Tuning a minibinder against a DUF86 protein

The target is a DUF86 domain-containing protein from a Flavobacteriales bacterium. The site is a mostly helical surface that mixes hydrophobic and charged side chains, and the binder is an 87-residue miniprotein.

Target sequence: MDRSAKYWSDILTAIGEIEGFVADIDTLNVYIRDVKTKRAVERGLAIIGEAVGKLTKERPDVPLESAQAIVGMRNRLIHSYDNVDDRIVWEVVRNHLPALKVVAQRQLGGS

Starting binder: SIDLTKEDMLEFAKVFLEIAKGKHPNLVKKAKELIEFVKKSDESDKEKALEKLNKVYASIELFGPDEADKHERYQKYLKKYDAYYAQ

Predicted complex (target, then binder):
């Protein structure tokens, strides 16, 4: 099996989980105060960031506009939890994951 | 408790515009729109103003924080922004 398909699948799974975690959260202030949700989102973003990093190397032919943002976020989540900026995580979840989801769906032939 | 006032948001947004003009030309329009929104805003608009402010803030931090890291006024208002959410 193509290792790229595994990475795209991991991305879709993690995005779907994150969407579920934040489904009822409309504002940054609510997100910041929901510690359980934040930890779940951070874990999902670390998985996504690792998969995106692998795909950037293995499939440079597939443009990933948000790749820099997501890889940067993963590096922050791995190196220090004290440096996690919830405001940036919230922006990634709201405004970068949707575009990545579309790309992953297209690469797996689903829609 | 710590408040992030209309004046704080306006001055931070002006700094965003300075940084955008230097390093992030794609953010210039968004920074200008944020400034105009904050100028016209009142307390009932504060949550929307904060949302707009966070979009530009996060974009600077994600796509090129080097200029922001060295910008004295940016760091001044960032400390207020951090404190607002730390409480």
């Amino acid at each position: 099996m193509d290792r790229s398909a595994k990475y795209w699948s991991d991305i879709l799974t993690a995005i779907g989980e994150i969407e579920g975690f934040v489904a009822d959260i409309d504002t940054l202030n609510v997100y910041i105060r929901d510690v359980k949700t934040k930890r779940a989102v951070e874990r999902g973003l670390a998985i996504i960031g690792e998969a995106v990093g692998k795909l950037t190397k293995e499939r440079p032919d597939v443009p990933l506009e948000s790749a820099q943002a997501i890889v940067g976020m993963r590096n922050r989540l791995i190196h220090s939890y004290d440096n996690v900026d919830d405001r940036i995580v919230w922006e990634v979840v709201r405004n970068h994951l949707p575009a990545l989801k579309v790309v992953a769906q297209r690469q797996l032939g689903g829609s | 408790s710590i408040d992030l006032t209309k004046e704080d948001m306006l001055e931070f947004a002006k700094v965003f515009l300075e940084i955008a003009k230097g390093k992030h030309p794609n953010l210039v329009k968004k920074a200008k729109e944020l400034i105009e929104f904050v100028k016209k805003s009142d307390e009932s608009d504060k949550e929307k103003a904060l949302e707009k402010l966070n979009k530009v803030y996060a974009s600077i931090e994600l796509f090129g924080p080097d200029e922001a890291d060295k910008h004295e006024r940016y760091q001044k208002y960032l400390k207020k922004y951090d404190a607002y959410y730390a409480q």

Every structure and binding outcome here is a prediction from modeled complexes, not a measurement.

The binder meets the site with its third and fifth helices. From helix 3, L62 and F63 rest near the target's A69, A58 lies against target I88 and E91, and E61 forms a salt bridge with target R76. The binder's N54, Y57, Y81, D82 and Y85 surround target R87, with Y85 also reaching target L28 and I32. Swaps are always in the binder, and each variant is compared with the baseline, the best design so far.

Introduce L62F and what you get is a steep decline in predicted binding. The leucine sits among the target's A69, I88 and V92, and with phenylalanine there the model finds no convincing way to dock the binder. Both residues are hydrophobic, so the likely problem is fitting a larger, rigid ring into that space.

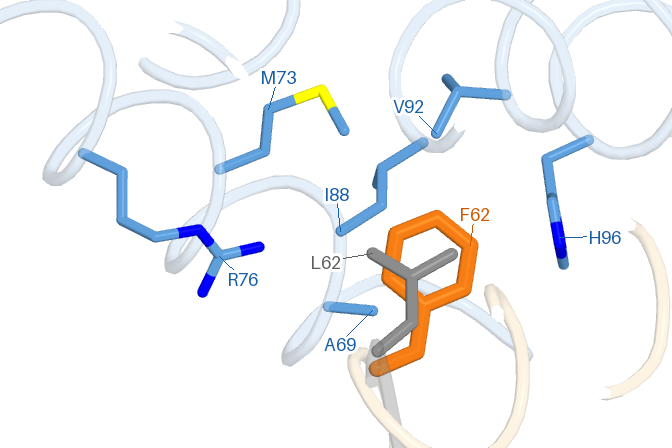
L62F beside target A69, I88 and V92, with the old side chain in gray, the new one in orange and target residues in blue. These views use one predicted model apiece and draw its polar contacts as dashes; the text counts only contacts that most of the models share.

Introduced into this binder, Y85Q is a setback for predicted binding. The tyrosine leans on target L28, I32 and R87. Glutamine keeps the last two and adds a hydrogen bond to R87, but lets go of L28. The new bond apparently cannot replace the ring's hydrophobic coverage.

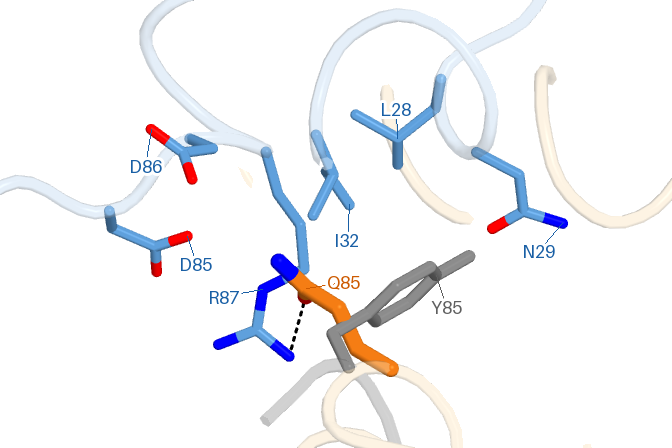
Y85Q with target L28, I32 and R87.

Basically, E47T with E61K and Y85D pushes predicted binding far downward, leaving no reliable pose. E47, in helix 3, has no stable target contact to lose. E61K puts a positive charge where a salt bridge to target R76 used to be, and Y85D trades a ring for a small acid. Either could be costly, but their effects can't be separated.

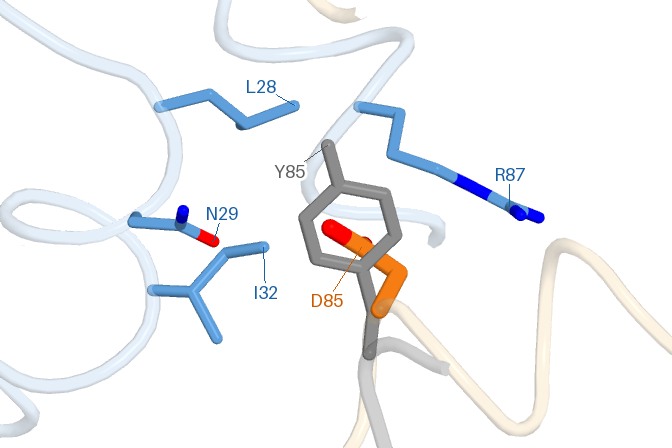
Y85D, laid onto the earlier design's pose, near target L28, I32 and R87.

When E47L, N54W and Y85L are applied together, contact with the target should weaken sharply. The complex has no trustworthy arrangement. N54 normally hydrogen-bonds to the backbone of target R87, and a bulky tryptophan may not fit there, though the other swaps could share the blame.

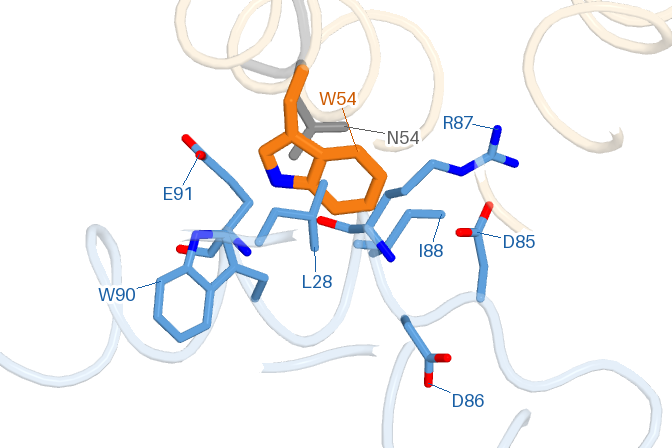
N54W, laid onto the earlier design's pose, near target R87, I88 and E91.

Where Y85E is made, this binder's predicted affinity slips. Glutamate loses target L28 and only grazes I32 and R87. An acid might seem a natural partner for that arginine, but no salt bridge appears, and the hydrophobic patch is left largely uncovered.

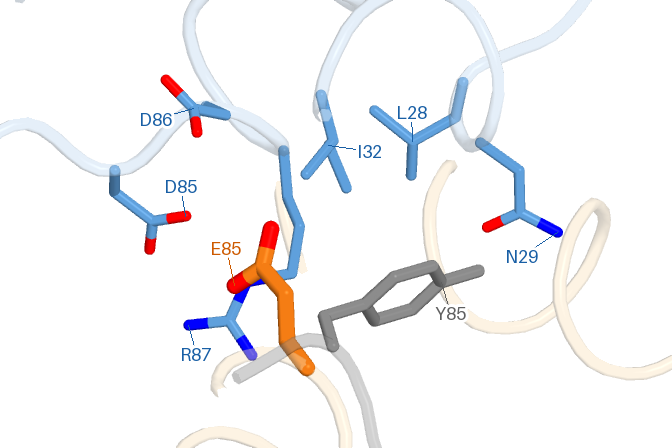
Y85E with target L28, I32 and R87.

Variant L78I, modeled against the target, shows a loss in affinity. The leucine in helix 5 just brushes target R87, and isoleucine makes no lasting contact. So small a change hardly explains the result, although isoleucine's branch near the backbone may suit the helix less well.

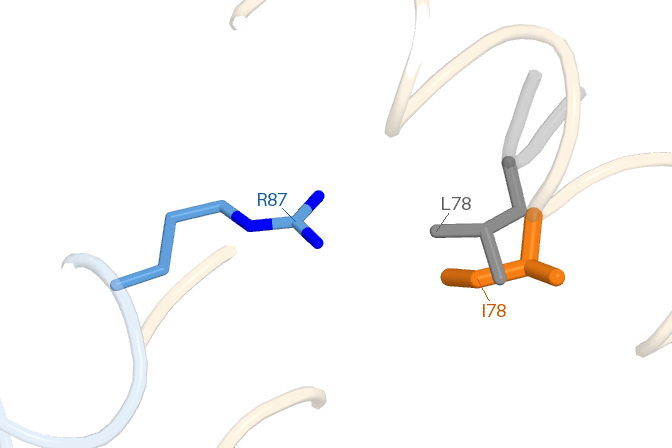
L78I near target R87.

Introduce N54S, E61M and Y85D together and predicted binding falls a long way, with no dependable pose. The swaps shorten the side chain that bonds to target R87's backbone, remove the charge that pairs with R76, and strip the ring from L28 and I32. No one swap can be singled out.

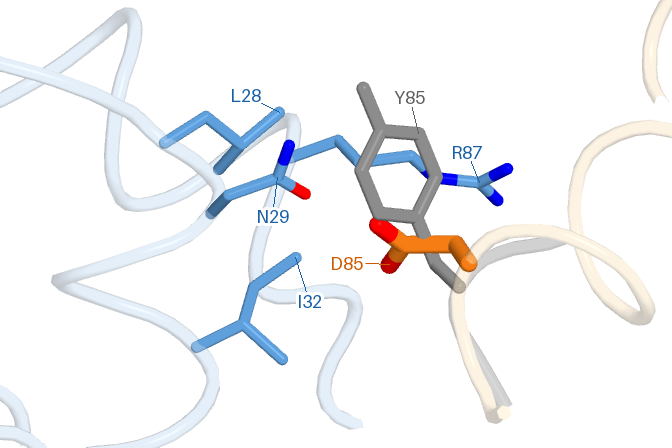
Y85D, laid onto the earlier design's pose, beside target L28, I32 and R87.

Introduced into helix 3, S59E is an improvement for predicted binding. The serine has no regular partner, while glutamate reaches target H96 and forms a hydrogen bond. Elsewhere, the binder's N54 gains a hydrogen bond to target E91, and A58 comes away from I88. A carboxylate is a good acceptor for histidine, which plausibly accounts for the gain. This variant becomes the baseline.

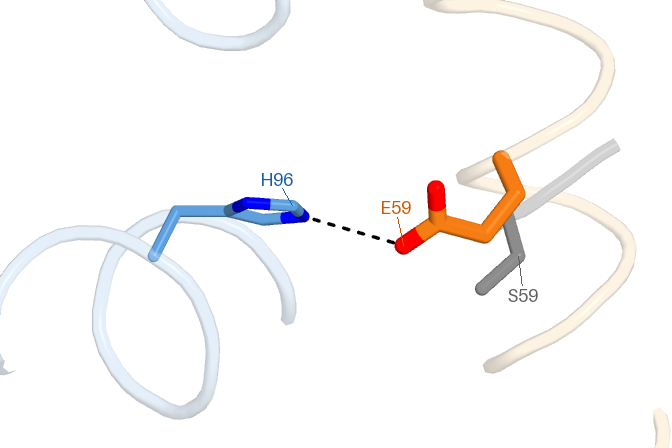
S59E with target H96.

Basically, Y81M sends computed affinity a long way down. The tyrosine lies against target R87 and makes a backbone hydrogen bond with it, whereas methionine hardly reaches it. The binder's N54 also loses its bonds to R87 and E91, and E59 gives up H96 and sits near the like-charged E91. The ring seems to help hold the wider interface in position.

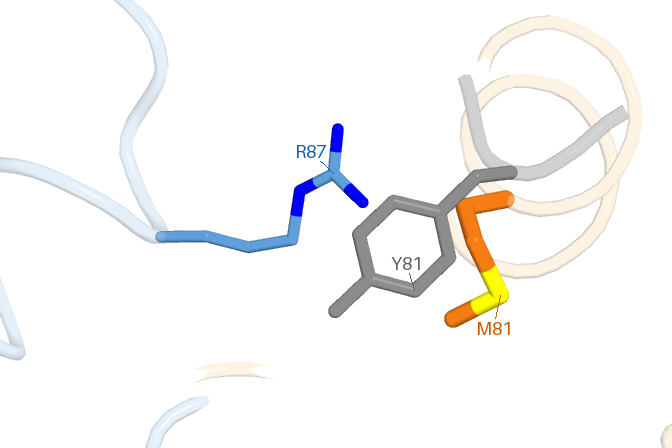
Y81M with target R87.

When K55R, E59D and Y85F are applied together, binding should strengthen. Position 55 moves from target E91 to rest against N95, aspartate keeps the hydrogen bond to H96, and phenylalanine covers L28, I32 and R87 as tyrosine did, so the hydroxyl looks dispensable. The binder's A58 regains target I88, while L62 loses V92 and Y81 loses its backbone bond to R87. The gain belongs to the set, and all three swaps enter the baseline.

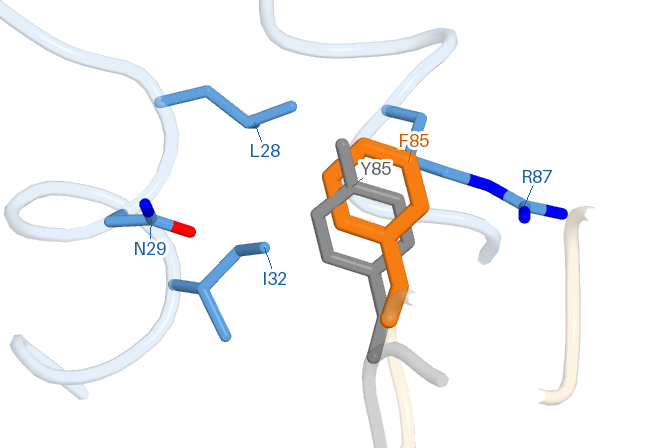
Y85F with target L28, I32 and R87.

Where D59E is made, the modeled affinity drops. This undoes just one of those three swaps, so aspartate is the better acid in this setting. Both bond to target H96, and the glutamate variant even adds a salt bridge from binder R55 to target E91 and returns L62 to V92. The contacts don't explain the loss, though a shorter side chain may give up less freedom on binding.

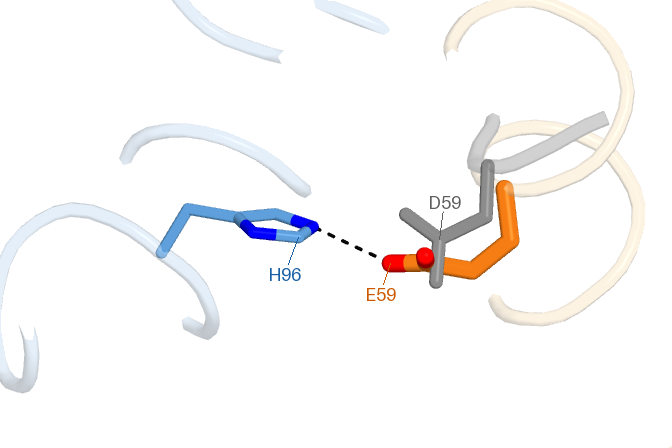
D59E with target H96.

The variant combining Y74F, Y81M and F85D shows a large loss in predicted affinity and no credible docking. Y74, in helix 5, has no steady hold on the target, but the other swaps remove two rings that flank target R87. Y81M was already damaging alone and probably contributes here.

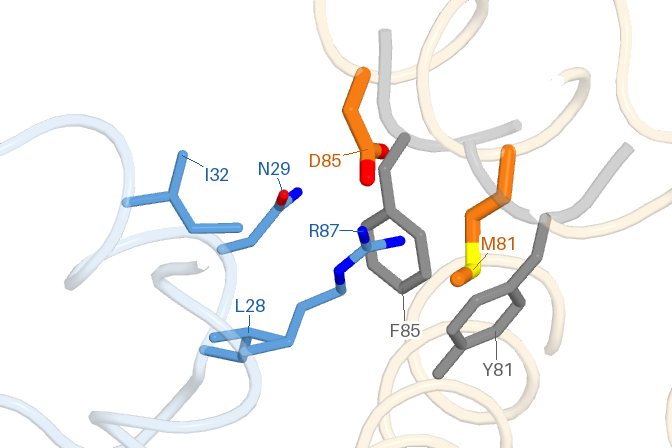
F85D and Y81M with target L28, I32 and R87.

Introduce K23R and the model gives you a decline in binding. Neither side chain at this helix 1 position engages the target, and the charge is unchanged. The binder's terminal Q87 picks up a backbone hydrogen bond to target R33, which offers no explanation for the drop.

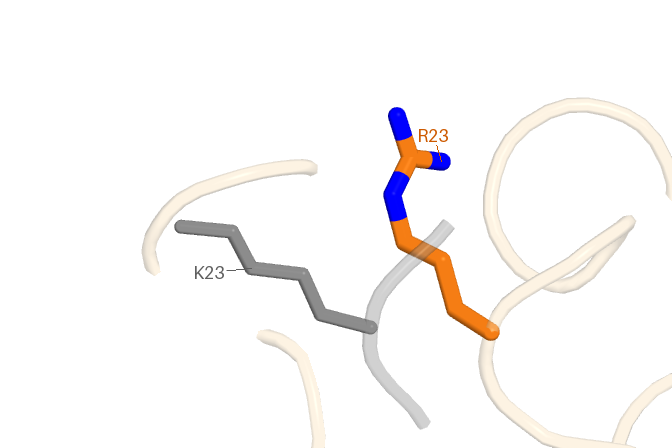
K23R, with no target residue close enough to be drawn.

Introduced together, D59N, Y81L and F85Y are a major setback for predicted binding. Asparagine bonds to both target H96 and E91, leucine still touches R87, and tyrosine holds I32 and R87 but misses L28. The binder's R55 leaves N95 for a salt bridge with E91, L62 regains V92, and N54 loses its bonds to R87 and E91. That last change also followed Y81M, which points to the missing ring at 81 without proving it.

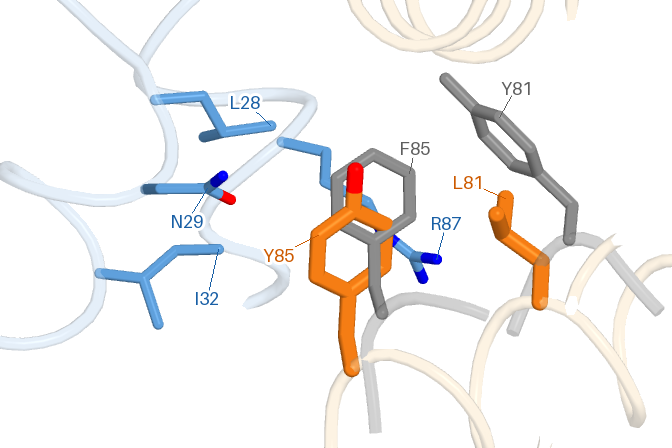
F85Y and Y81L with target L28, I32 and R87.

Basically, P65G pushes expected binding downward. The proline in helix 4 lightly touches target R76, and glycine loses that contact. Replacing the most constrained residue with the most flexible may also loosen this part of the binder.

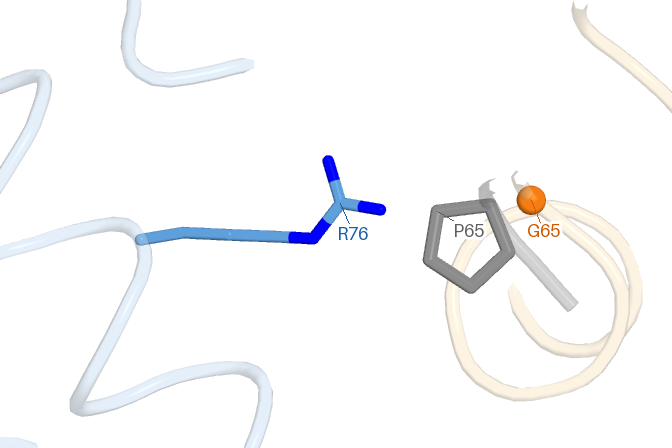
P65G near target R76.

When P25E, E61M and D82N are applied together, the hold on the target should weaken greatly. Position 25, in helix 2, stays out of contact. Methionine at 61 still rests on target I88 but loses the salt bridge and backbone hydrogen bond with R76, and at 82 the salt bridge to R87 becomes a neutral hydrogen bond. Losing both charge pairs is the likeliest cause, though neither is tested alone.

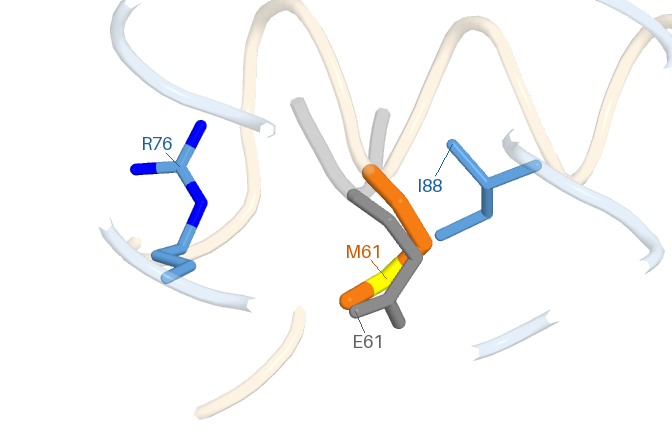
E61M with target R76 and I88.

Where Y81R is made, predicted affinity plunges, and the binder no longer settles into a believable pose. The swap removes the ring from target R87 and puts a positive charge next to that arginine, so lost packing and repulsion may both be at work.

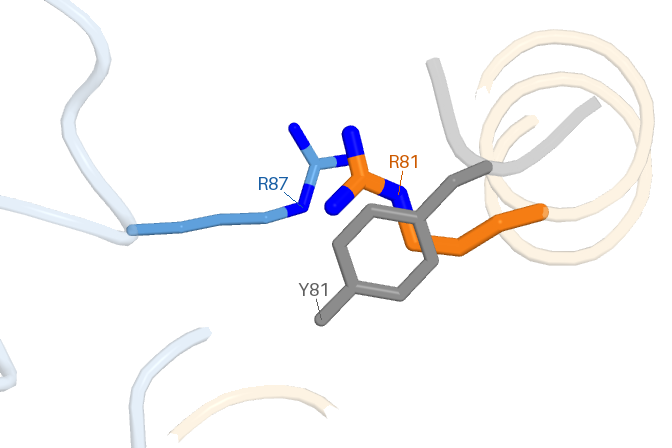
Y81R with target R87.

Variant L78K, modeled against the target, shows essentially no change in affinity. The leucine only skims target R87, and lysine brings a like charge close to it at no apparent cost. At this edge of the interface, a flexible side chain may keep its charge in solvent. The baseline keeps its leucine.

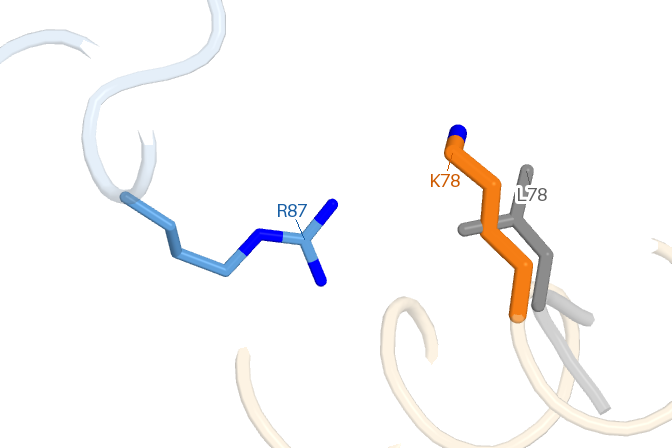
L78K near target R87.

The best design overall carries K55R, S59D and Y85F relative to the start. It is predicted to bind far better than the starting binder, and its modeled interface is a confident one.

Final binder: SIDLTKEDMLEFAKVFLEIAKGKHPNLVKKAKELIEFVKKSDESDKEKALEKLNRVYADIELFGPDEADKHERYQKYLKKYDAYFAQ

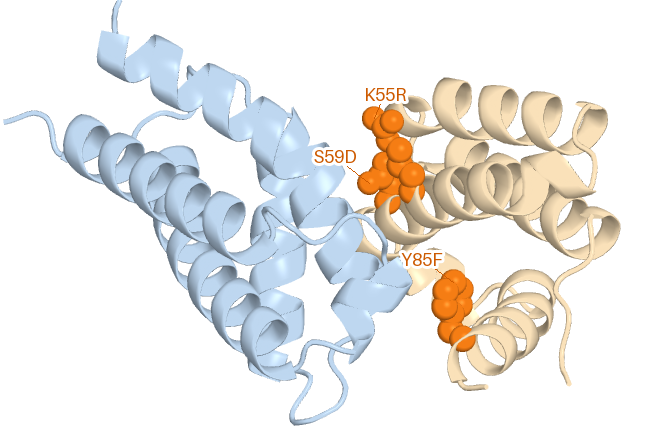
The whole final complex, with the target in pale blue, the binder in pale orange and the side chains that differ from the start as orange spheres.

For this target, the predictions favor a binder that surrounds R87. That means an aromatic ring at binder position 81, where tyrosine beats both methionine and arginine, and another at 85, where phenylalanine also covers target L28 and I32. The binder's D82 supplies a salt bridge to R87, N54 bonds to its backbone and to E91, and Y57 bonds to both R87 and target D85. These three are never changed alone, so the case for them rests mainly on their contacts.

Along helix 3, the models favor an acid at 59 for target H96, with aspartate preferred in the final setting, and leucine at 62 against target A69, M73 and I88. The best design also keeps E61 paired with target R76, A58 against I88 and E91, and F63 against Q68 and A69. Its R55 rests on target N95, though that swap's own contribution is unknown.

The predictions argue against phenylalanine at 62, losing the ring at 81, glutamine or glutamate at 85, and removing the acids that face the target's arginines. Even peripheral swaps such as K23R, P65G and L78I carry a predicted cost, and an extra hydrogen bond or salt bridge does not by itself make a better design.